User: The target is a coil containing protein from an unclassified member of Caudoviricetes, and the binder is an antibody Fv.
Target sequence: MKDLLLVVRPDGEEIRVNLNDTYPNCSFRLVSEAKQKKPRHLDEFIVEHLAFEPQGRVHGDMLIRAFKRAHHTSLSDRDISIALSTALRLRGADKSVVSIKGIKLQGYKGVRLL
Starting reference, HC then LC, each numbered sequentially: VH: QVQLKQSDAELVKPGASVKISCKASGYTFNNPAMHWVKQKPEQGLDWIGYINIYRGNTKYNEKFKDKVTLTADKSSSTASMHLNSLTSEDSAVYFCKRYYNLREYWGQGTTLTVSS VL: DILMTQSHKFMSTSVGDRVSITCKASQDIDDDLAWYQQKPGRSPKVLIYSASKRNTGVPDRFTGSGSGTDFTLTISNVQSEDLTDYFCQQDYDDPTTFGVGTKLELK

In silico complex, binder last:
């Protein structure tokens, strides 16, 4: 069975994602997470602004600022940070202290802000 | 399977301009960056820049900012590299590169020969 | 720009040998280094990323080591198909830069 994810953008555009291409030799099932405030447009932000590359690096505060510039939200930085951490880890990025231009801050390896 | 297919080799005269294209097929839209790399014999590889095919924003290696313009057409999944004011120093193989599932996928390369 | 130096343009070896290819960065790049293999007329293929992590499908005989400024790609039990070009790449700072390569040849 092919595991396709249908992503529907706010304008109604549909994007099909083949999960087997993203996660080869894996099986997939839907699980419920504990109730957590999820920012609107988080998945859209990830698809349009982030590139998952093995040597990619990004500071967490850069991601929070980029999300807030792209989408209006009343959520706190902490709520946005938690949601980003969950979503990025599911896509293979690792939370880590990362050095960018000599500045070491908490962030992620395996992803880059475009 | 993810594939990047580049346009055919070009033979052009100095001073001309050229467009090299790279078409993505398969499910590659989940990673919007298309990178470009120049390879000259004995000089190694140079990273040229990338384009975000969804937003159209670009990042250039300063070395190429006045030589190269990157564009993309999301509807056709095609990225293009425009080279202007060609000289013999622009003769090289040019590659497009993209990531999917944290894996690198390269186009086959496009050979550009600038000759009088 | 960060300069990546591969001190040997050519290295001679025999099938079955162990060979080490070196790469030196002009500044500390942590572990943000990749090793590529390229066969004539082909596009590059990443072997190692993050200095020591083998890419999927790369044989165990390829090993990356080092951090900071000095990095090594070691090929144990060299095979005939390994007699080709190898180069390193830093992705620590913009622009990403590459070594000029080391060609591994039959002795």
């Amino acid at each position: 069975m092919k595991d396709l994810l249908l992503v529907v953008r706010p304008d109604g555009e549909e994007i099909r994602v083949n999960l087997n291409d993203t996660y080869p030799n894996c099986s997939f099932r839907l699980v419920s997470e504990a109730k957590q405030k999820k920012p609107r447009h988080l998945d859209e932000f990830i698809v349009e602004h982030l590139a998952f590359e093995p040597q990619g690096r990004v500071h967490g505060d850069m991601l929070i600022r980029a999300f807030k510039r792209a989408h209006h939200t009343s959520l706190s930085d902490r709520d946005i940070s938690i949601a980003l951490s969950t979503a990025l880890r599911l896509r293979g990025a690792d939370k880590s202290v990362v050095s960018i231009k000599g500045i070491k801050l908490q962030g992620y390896k395996g992803v880059r802000l475009l | 399977q993810v594939q990047l297919k580049q346009s055919d080799a070009e033979l052009v005269k100095p001073g001309a301009s050229v467009k090299i294209s790279c078409k993505a097929s398969g499910y590659t839209f989940n990673n919007p960056a298309m990178h470009w790399v120049k390879q000259k014999p004995e000089q190694g590889l140079d990273w040229i820049g990338y384009i975000n095919i969804y937003r159209g924003n670009t990042k250039y290696n300063e070395k190429f900012k006045d030589k190269v313009t990157l564009t993309a057409d999301k509807s056709s999944s095609t990225a293009s590299m425009h080279l202007n004011s060609l000289t013999s120093e622009d003769s090289a193989v040019y590659f497009c590169k993209r990531y999917y599932n944290l894996r690198e996928y390269w186009g086959q390369g496009t050979t550009l020969t600038v000759s009088s | 720009d960060i300069l990546m130096t591969q001190s040997h343009k050519f290295m001679s070896t025999s099938v079955g040998d162990r060979v080490s290819i070196t790469c030196k960065a002009s500044q500390d790049i942590d572990d943000d280094l990749a090793w590529y293999q390229q066969k004539p007329g082909r596009s590059p293929k990443v072997l190692i990323y993050s200095a020591s992590k083998r890419n999927t499908g790369v044989p165990d005989r390829f090993t990356g080591s080092g951090s900071g400024t000095d990095f090594t790609l070691t090929i144990s039990n060299v095979q005939s198909e390994d007699l080709t070009d190898y180069f390193c790449q830093q992705d620590y700072d913009d622009p990403t830069t590459f070594g000029v390569g080391t060609k591994l040849e039959l002795k």
Structures and outcomes here are all computed by a structure prediction model; no experiment has checked them.

User: Should I expect HC alanine 33 to serine, HC tyrosine 50 to phenylalanine and LC aspartate 31 to serine to leave binding intact, or change it?

Expert: Change it, much for the worse, by prediction. In the reference, HC Ala33 (CDR-H1) and HC Tyr50 (CDR-H2) lie against target Leu114, while LC Asp31 (CDR-L1) forms salt bridges with target Arg57 and Lys109. The variant gives no reliable pose, so its new contacts are unknown. Losing a negative charge opposite two positive ones may contribute, but the three mutations can't be separated. The reference stays.

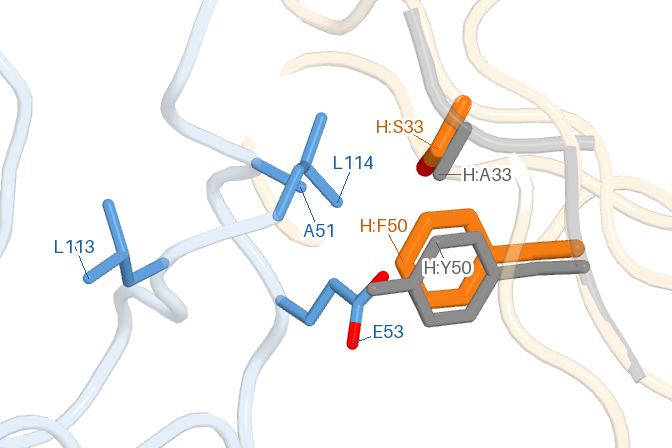
Close-up of HC alanine 33 to serine and HC tyrosine 50 to phenylalanine, with old side chains gray, new ones orange and target Ala51, Glu53, Leu113 and Leu114 blue. The close-ups each come from a single predicted structure, whose polar contacts are dashed; only those that persist from model to model count as bonds in the text.

User: Would you expect HC tyrosine 100 to isoleucine to destabilise the complex?

Expert: No, predicted stability stays about the same. Tyr100 is in CDR-H3 but only grazes target Asp21, and Ile100 makes no lasting contact. With so little at stake, a neutral result is unsurprising. The reference is unchanged.

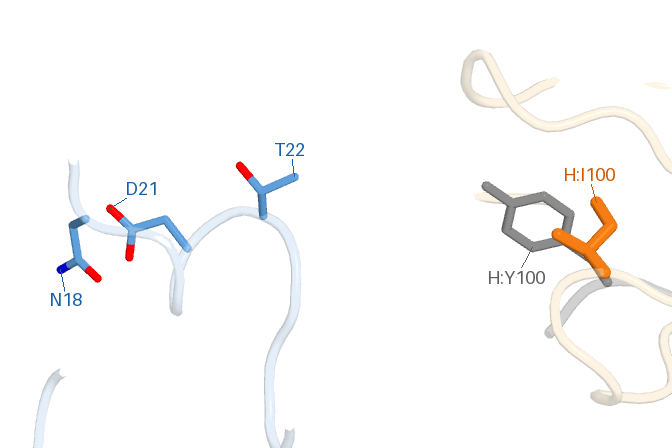
Close-up of HC tyrosine 100 to isoleucine, with target Asn18, Asp21 and Thr22.

User: Is the variant with LC aspartate 30 to proline, LC alanine 34 to isoleucine and LC serine 50 to tyrosine a stronger or weaker binder than the reference?

Expert: Weaker, by prediction, so the reference stays. Asp30 (CDR-L1) has a salt bridge with target Arg57, Ala34 just meets target Gln55, and Ser50 (CDR-L2) hydrogen-bonds to Gln55 through its backbone. The new interface isn't modelled dependably. Proline cannot replace Asp30's charge, which may matter, though the bulkier residues at 34 and 50 could also be responsible.

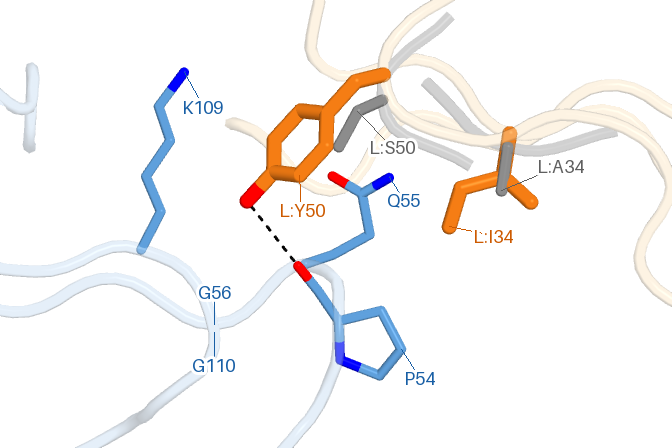
Close-up of LC serine 50 to tyrosine and LC alanine 34 to isoleucine, with target Pro54, Gln55, Gly56, Lys109 and Gly110.

User: Should I expect HC tyrosine 50 to valine, HC tyrosine 99 to phenylalanine and LC aspartate 30 to threonine to leave binding intact, or change it?

Expert: Change it, for the worse, the model predicts. Tyr50 covers target Leu114, Tyr99 (CDR-H3) rests on target Glu53 and Pro54, and LC Asp30 pairs with target Arg57. The variant's own contacts can't be read with confidence. Threonine, like proline before it, is uncharged at LC 30, a plausible but unisolated cause. The reference is kept.

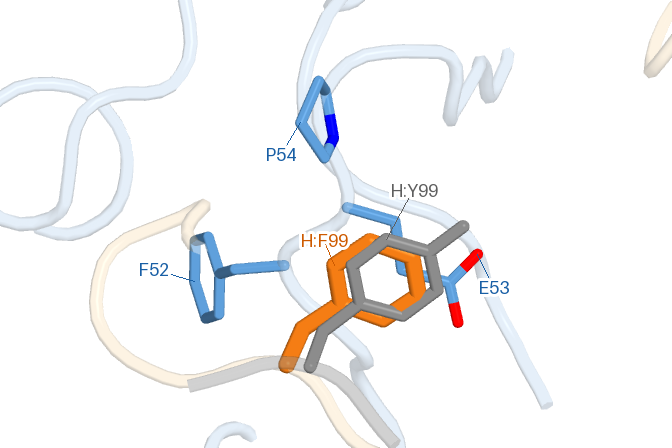
Close-up of HC tyrosine 99 to phenylalanine, with target Phe52, Glu53 and Pro54.

User: Would you expect HC asparagine 30 to threonine with LC aspartate 30 to glutamate to destabilise the complex?

Expert: No, the complex is predicted to be more stable, and both mutations enter the reference. HC Asn30 (CDR-H1) only brushes target Thr22, and Thr30 has no lasting contact. LC Glu30 gives up the modelled salt bridge with target Arg57 and sits lightly by target Ser99 and Lys104. It does keep the negative charge, but these contacts don't explain the gain.

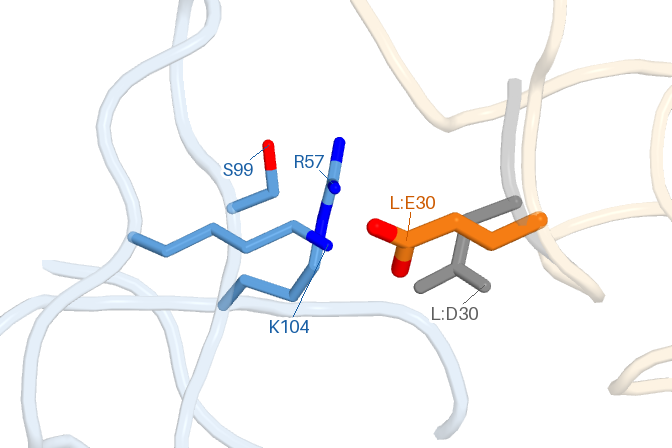
Close-up of LC aspartate 30 to glutamate, with target Arg57, Ser99 and Lys104.

User: Is the variant with HC threonine 30 to tyrosine, HC alanine 33 to serine and LC tyrosine 49 to isoleucine stronger or weaker than this new reference?

Expert: Much weaker, by prediction. Thr30 has no lasting contact to lose, but Ala33 sits on target Leu114 and LC Tyr49, a framework residue, on target Pro54. No trustworthy pose shows what replaces them. Isoleucine lacks the aromatic ring that tyrosine offers proline, one possible factor among three mutations. The reference stays.

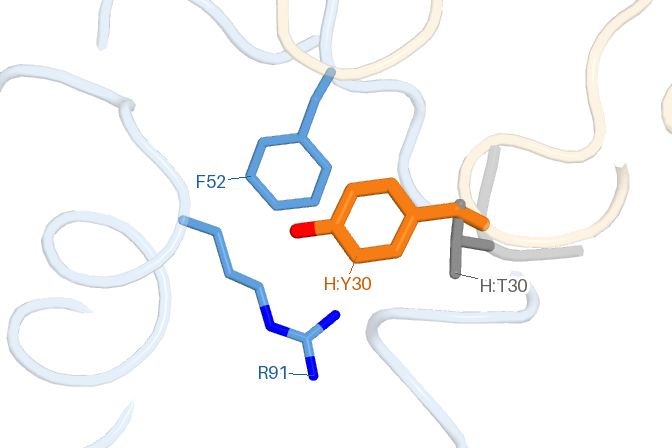
Close-up of HC threonine 30 to tyrosine, the variant laid onto the earlier design's pose, with target Phe52 and Arg91.

User: Should I expect HC asparagine 31 to aspartate, HC alanine 33 to valine and LC aspartate 91 to alanine to leave binding intact, or change it?

Expert: Change it, for the better, by prediction; all three are carried forward. HC Asn31 rests on target Ala51 and hydrogen-bonds to the backbone of target Phe52; Asp31 instead forms a salt bridge with target Arg91, a natural pairing of opposite charges. Val33 keeps Ala33's contact with target Leu114. In CDR-L3, Ala91 touches target Gln55 more lightly than Asp91 did. The pose also shifts: LC Glu30 gains hydrogen bonds to target Ser99 and the backbone of target Gly102, while HC Pro32 loses target Leu50 and Leu114. No single mutation can claim the gain.

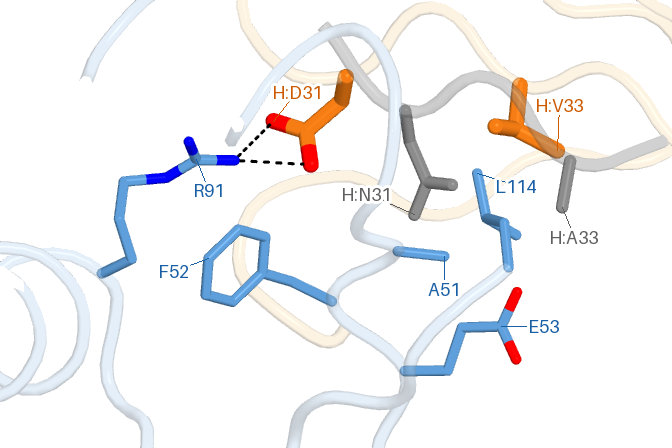
Close-up of HC asparagine 31 to aspartate and HC alanine 33 to valine, with target Ala51, Phe52, Glu53, Arg91 and Leu114.

User: Would you expect HC tyrosine 50 to valine, on its own, to destabilise the complex?

Expert: No, predicted stability is about the same, and the reference stays. Tyr50 lies against target Leu114, whereas the smaller Val50 has no lasting contact, and nearby HC Tyr54 also loses target Val47. The contacts alone would suggest a cost, so they don't explain the neutral result.

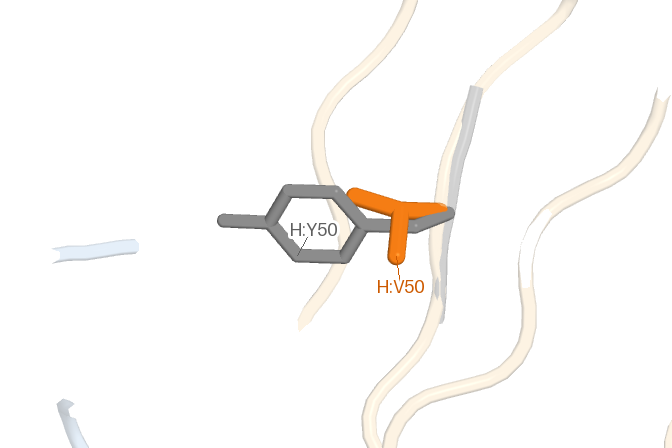
Close-up of HC tyrosine 50 to valine, the old binder laid onto the new pose, with no target residue close enough to be drawn.

User: Is the variant with HC valine 33 to methionine, HC tyrosine 54 to phenylalanine and LC aspartate 93 to glutamate stronger or weaker than the reference?

Expert: Much weaker, by prediction. Val33 meets target Leu114, Tyr54 (CDR-H2) covers target Val47, and LC Asp93 (CDR-L3) has a salt bridge with target Lys101. The replacements have no dependable pose. Since glutamate keeps the charge, charge loss isn't the answer; the longer side chains at 33 and 93 may fit less well. The reference is unchanged.

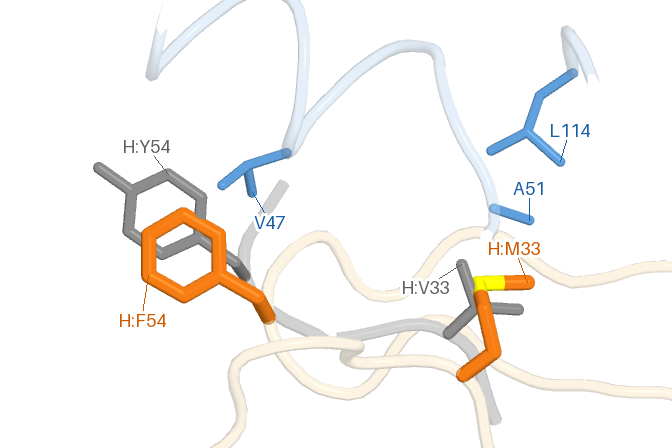
Close-up of HC valine 33 to methionine and HC tyrosine 54 to phenylalanine, with target Val47, Ala51 and Leu114.

User: Should I expect HC arginine 55 to threonine to leave binding intact, or change it?

Expert: Change it, for the better, by prediction, and Thr55 joins the reference. Arg55 (CDR-H2) has a salt bridge with target Glu44 and lies along target Glu48; Thr55 keeps only the Glu48 contact. This is a single mutation, so the predicted gain is its own, but the contacts don't explain it.

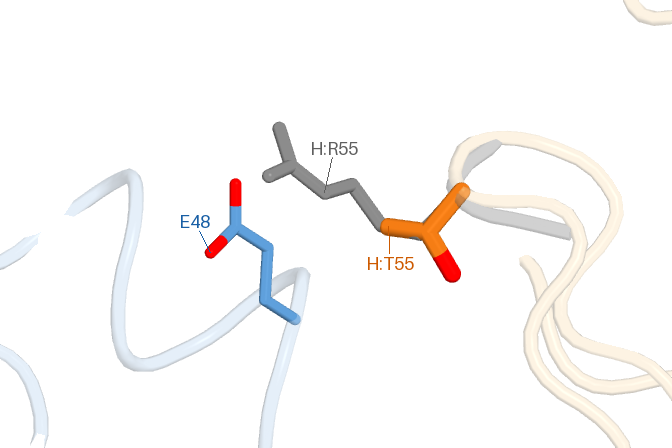
Close-up of HC arginine 55 to threonine, the old binder laid onto the new pose, with target Glu48.

User: Would you expect HC threonine 30 to asparagine, HC threonine 55 to arginine and LC alanine 91 to aspartate to destabilise the complex?

Expert: Yes, strongly, the model predicts, so none is kept. Thr30's backbone hydrogen bond to target Arg91 disappears with Asn30, as does HC Asp31's salt bridge with Arg91. Arg55 stays on target Glu48 and adds a hydrogen bond to target His49. LC Asp91 replaces Ala91's contact with target Gln55 by sitting near target Glu53, where two negative charges probably repel. The shares of blame remain unknown.

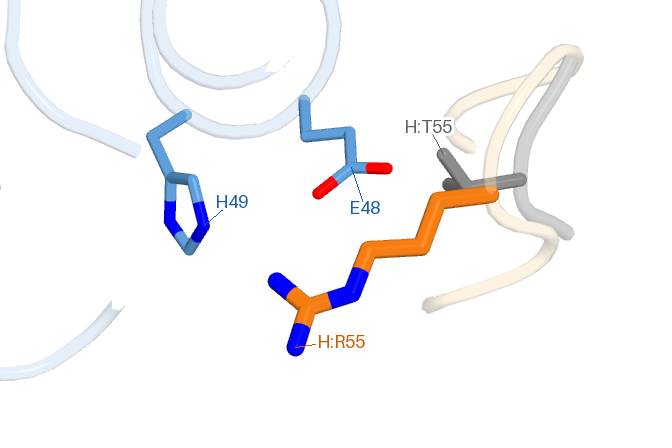
Close-up of HC threonine 55 to arginine, with target Glu48 and His49.

User: Is the variant with HC tyrosine 99 to isoleucine, LC alanine 51 to glycine and LC alanine 91 to glutamine stronger or weaker than the reference?

Expert: Much weaker, by prediction; the reference holds. Tyr99 spans target Glu53 and Pro54, LC Ala91 sits on target Gln55, and LC Ala51 (CDR-L2) only skims Gln55. The new pose is too uncertain to read. Losing the tyrosine's aromatic ring beside proline may hurt, but the mutations came together.

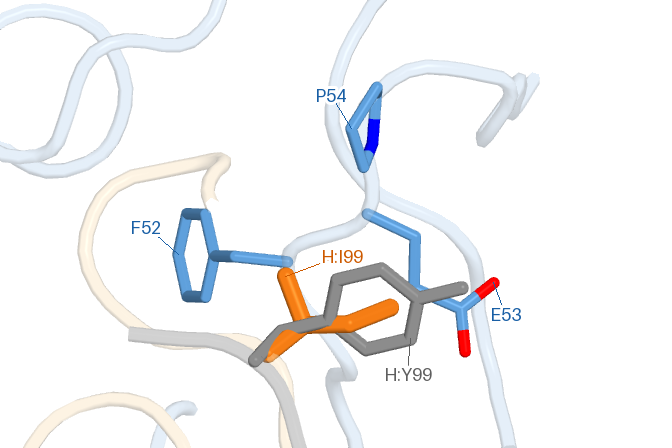
Close-up of HC tyrosine 99 to isoleucine, with target Phe52, Glu53 and Pro54.

User: Should I expect LC leucine 33 to isoleucine with LC serine 50 to glycine to leave binding intact, or change it?

Expert: Leave it about intact, by prediction, with the reference unchanged. Residue 33 (CDR-L1) touches target Gln55 only slightly either way, and isoleucine is much like leucine. Ser50's backbone hydrogen bond to Gln55 fades to a light contact with Gly50, apparently at little cost in this pair.

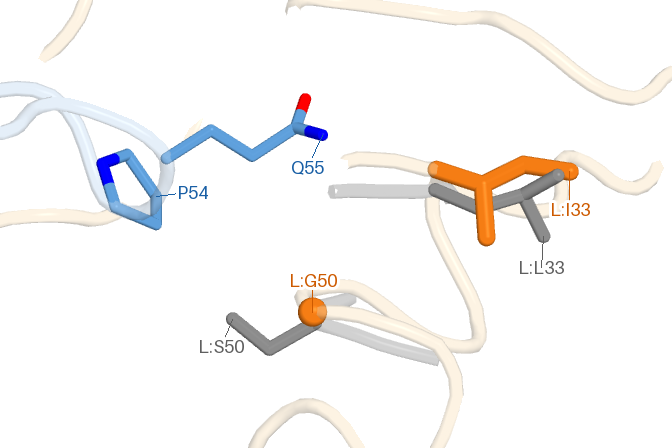
Close-up of LC serine 50 to glycine and LC leucine 33 to isoleucine, with target Pro54 and Gln55.

User: Would you expect HC phenylalanine 29 to leucine, LC aspartate 32 to leucine and LC leucine 33 to serine to destabilise the complex?

Expert: No, the complex is predicted to be more stable, and all three mutations join the reference. LC Asp32 (CDR-L1) hydrogen-bonds to target Gln55 and lies against target Arg57; Leu32 covers both by nonpolar contact, which may suit the spot. HC residue 29 still only grazes target Val47, and LC residue 33 still only grazes Gln55. The gain belongs to the group.

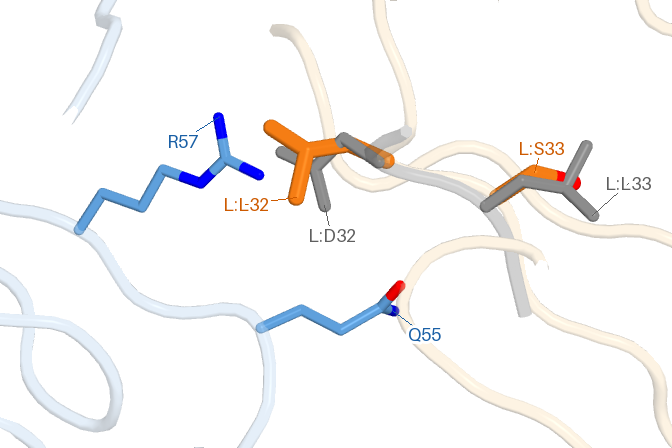
Close-up of LC aspartate 32 to leucine and LC leucine 33 to serine, with target Gln55 and Arg57.

User: Is the variant with HC threonine 55 to arginine and LC tyrosine 92 to threonine stronger or weaker than the reference?

Expert: Weaker, by prediction, so the reference stays. Arg55 has only a slight contact with target Glu48, where Thr55 sits closer. LC Tyr92 (CDR-L3) covers target Lys101, and the smaller Thr92 has no lasting contact. That lost surface may matter, though either mutation could be responsible.

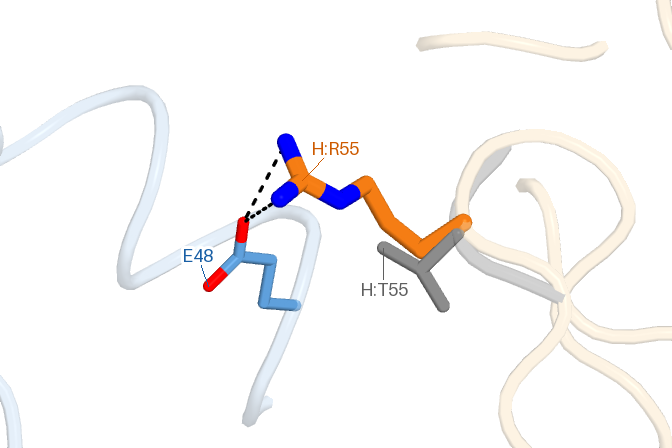
Close-up of HC threonine 55 to arginine, the old binder laid onto the new pose, with target Glu48.

User: Should I expect HC tyrosine 50 to aspartate, HC tyrosine 99 to leucine and LC leucine 32 to tyrosine to leave binding intact, or change it?

Expert: Change it, much for the worse, by prediction; the reference remains. Asp50 trades target Leu114 for a salt bridge with target Arg112. Leu99 still meets target Glu53 and Pro54, and LC Tyr32 still meets target Gln55 and Arg57. But the pose shifts: LC Glu30 loses its salt bridge with Arg57, HC Thr30 loses its backbone hydrogen bond to target Arg91, and HC Lys59 comes near Arg112, where like charges probably repel.

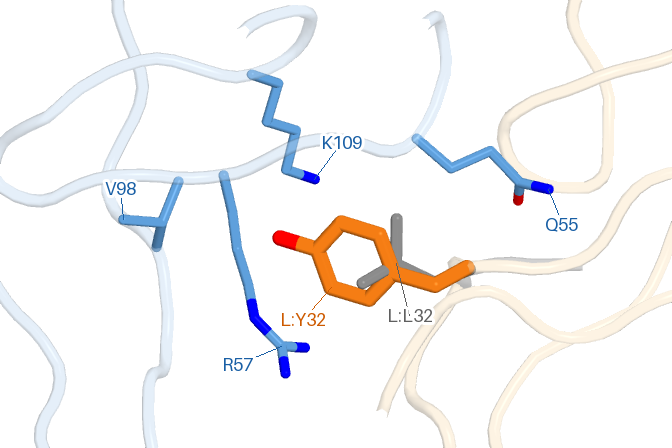
Close-up of LC leucine 32 to tyrosine, the old binder laid onto the new pose, with target Gln55, Arg57, Val98 and Lys109.

User: Would you expect HC threonine 30 to asparagine, HC leucine 102 to glycine and LC leucine 32 to lysine to destabilise the complex?

Expert: Yes, strongly, by prediction, and the reference stands. HC Leu102 (CDR-H3) reaches target Phe52, Glu53, Pro54, Gly92 and Gly110; Gly102, with no side chain to cover them, only skims Pro54. Asn30 again lacks the backbone hydrogen bond to target Arg91. LC Lys32 hydrogen-bonds to the backbone of target Ser99 but sits near Arg57, positive beside positive, and LC Glu30's salt bridge with Arg57 is lost. The individual effects aren't isolated.

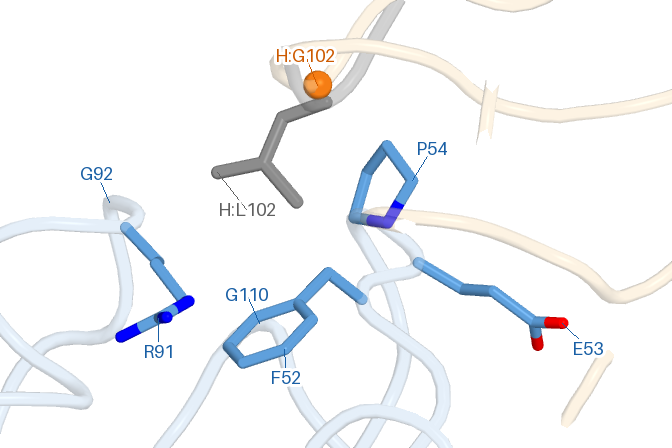
Close-up of HC leucine 102 to glycine, with target Phe52, Glu53, Pro54, Arg91, Gly92 and Gly110.

User: Which design is the overall best?

Expert: The reference that gained HC Leu29, LC Leu32 and LC Ser33 is never overtaken. It also carries HC Thr30, Asp31, Val33 and Thr55, and LC Glu30 and Ala91. It is predicted to bind far better than the start.
Final sequence: VH: QVQLKQSDAELVKPGASVKISCKASGYTLTDPVMHWVKQKPEQGLDWIGYINIYTGNTKYNEKFKDKVTLTADKSSSTASMHLNSLTSEDSAVYFCKRYYNLREYWGQGTTLTVSS VL: DILMTQSHKFMSTSVGDRVSITCKASQDIEDLSAWYQQKPGRSPKVLIYSASKRNTGVPDRFTGSGSGTDFTLTISNVQSEDLTDYFCQQAYDDPTTFGVGTKLELK

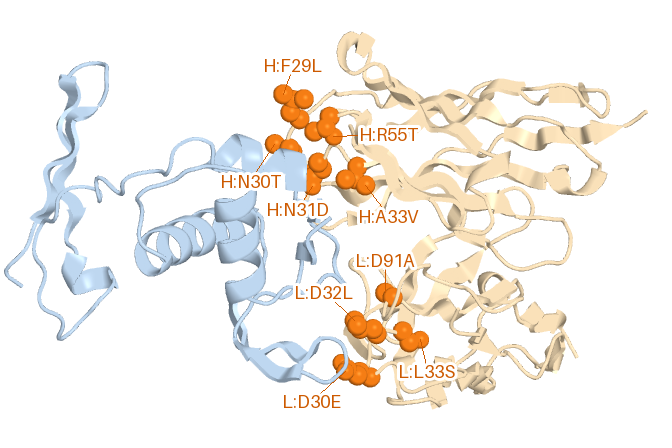
The whole final complex, target pale blue and binder pale orange, with the side chains that differ from the start as orange spheres.

User: What does this target want from a binder?

Expert: The predictions favor a nonpolar and aromatic heavy-chain surface beside an acidic light-chain edge. HC Leu102 and Tyr99 cover target Phe52, Glu53 and Pro54; keep a sizeable nonpolar side chain at 102 and tyrosine at 99, since every replacement tried there sat in a losing group. At HC 33, a small nonpolar residue suits target Leu114; serine and methionine appeared only in losing groups. HC Tyr50 also meets Leu114, yet valine alone was neutral, so that contact seems dispensable.

At HC 55, threonine is favored over arginine, the clearest lesson because it was tested alone. HC Thr30 offers a backbone hydrogen bond to target Arg91 that both asparagine variants lacked.

On the light chain, keep acids at 30 and 31 facing target Arg57, and at 93 facing target Lys101. Leucine at 32 suits Gln55 and Arg57; avoid lysine there. Keep Tyr49 by Pro54, Tyr92 by Lys101, and small, uncharged Ala91 by Gln55, as aspartate there can approach Glu53. Most of these lessons rest on grouped mutations, so they are leads to test one at a time.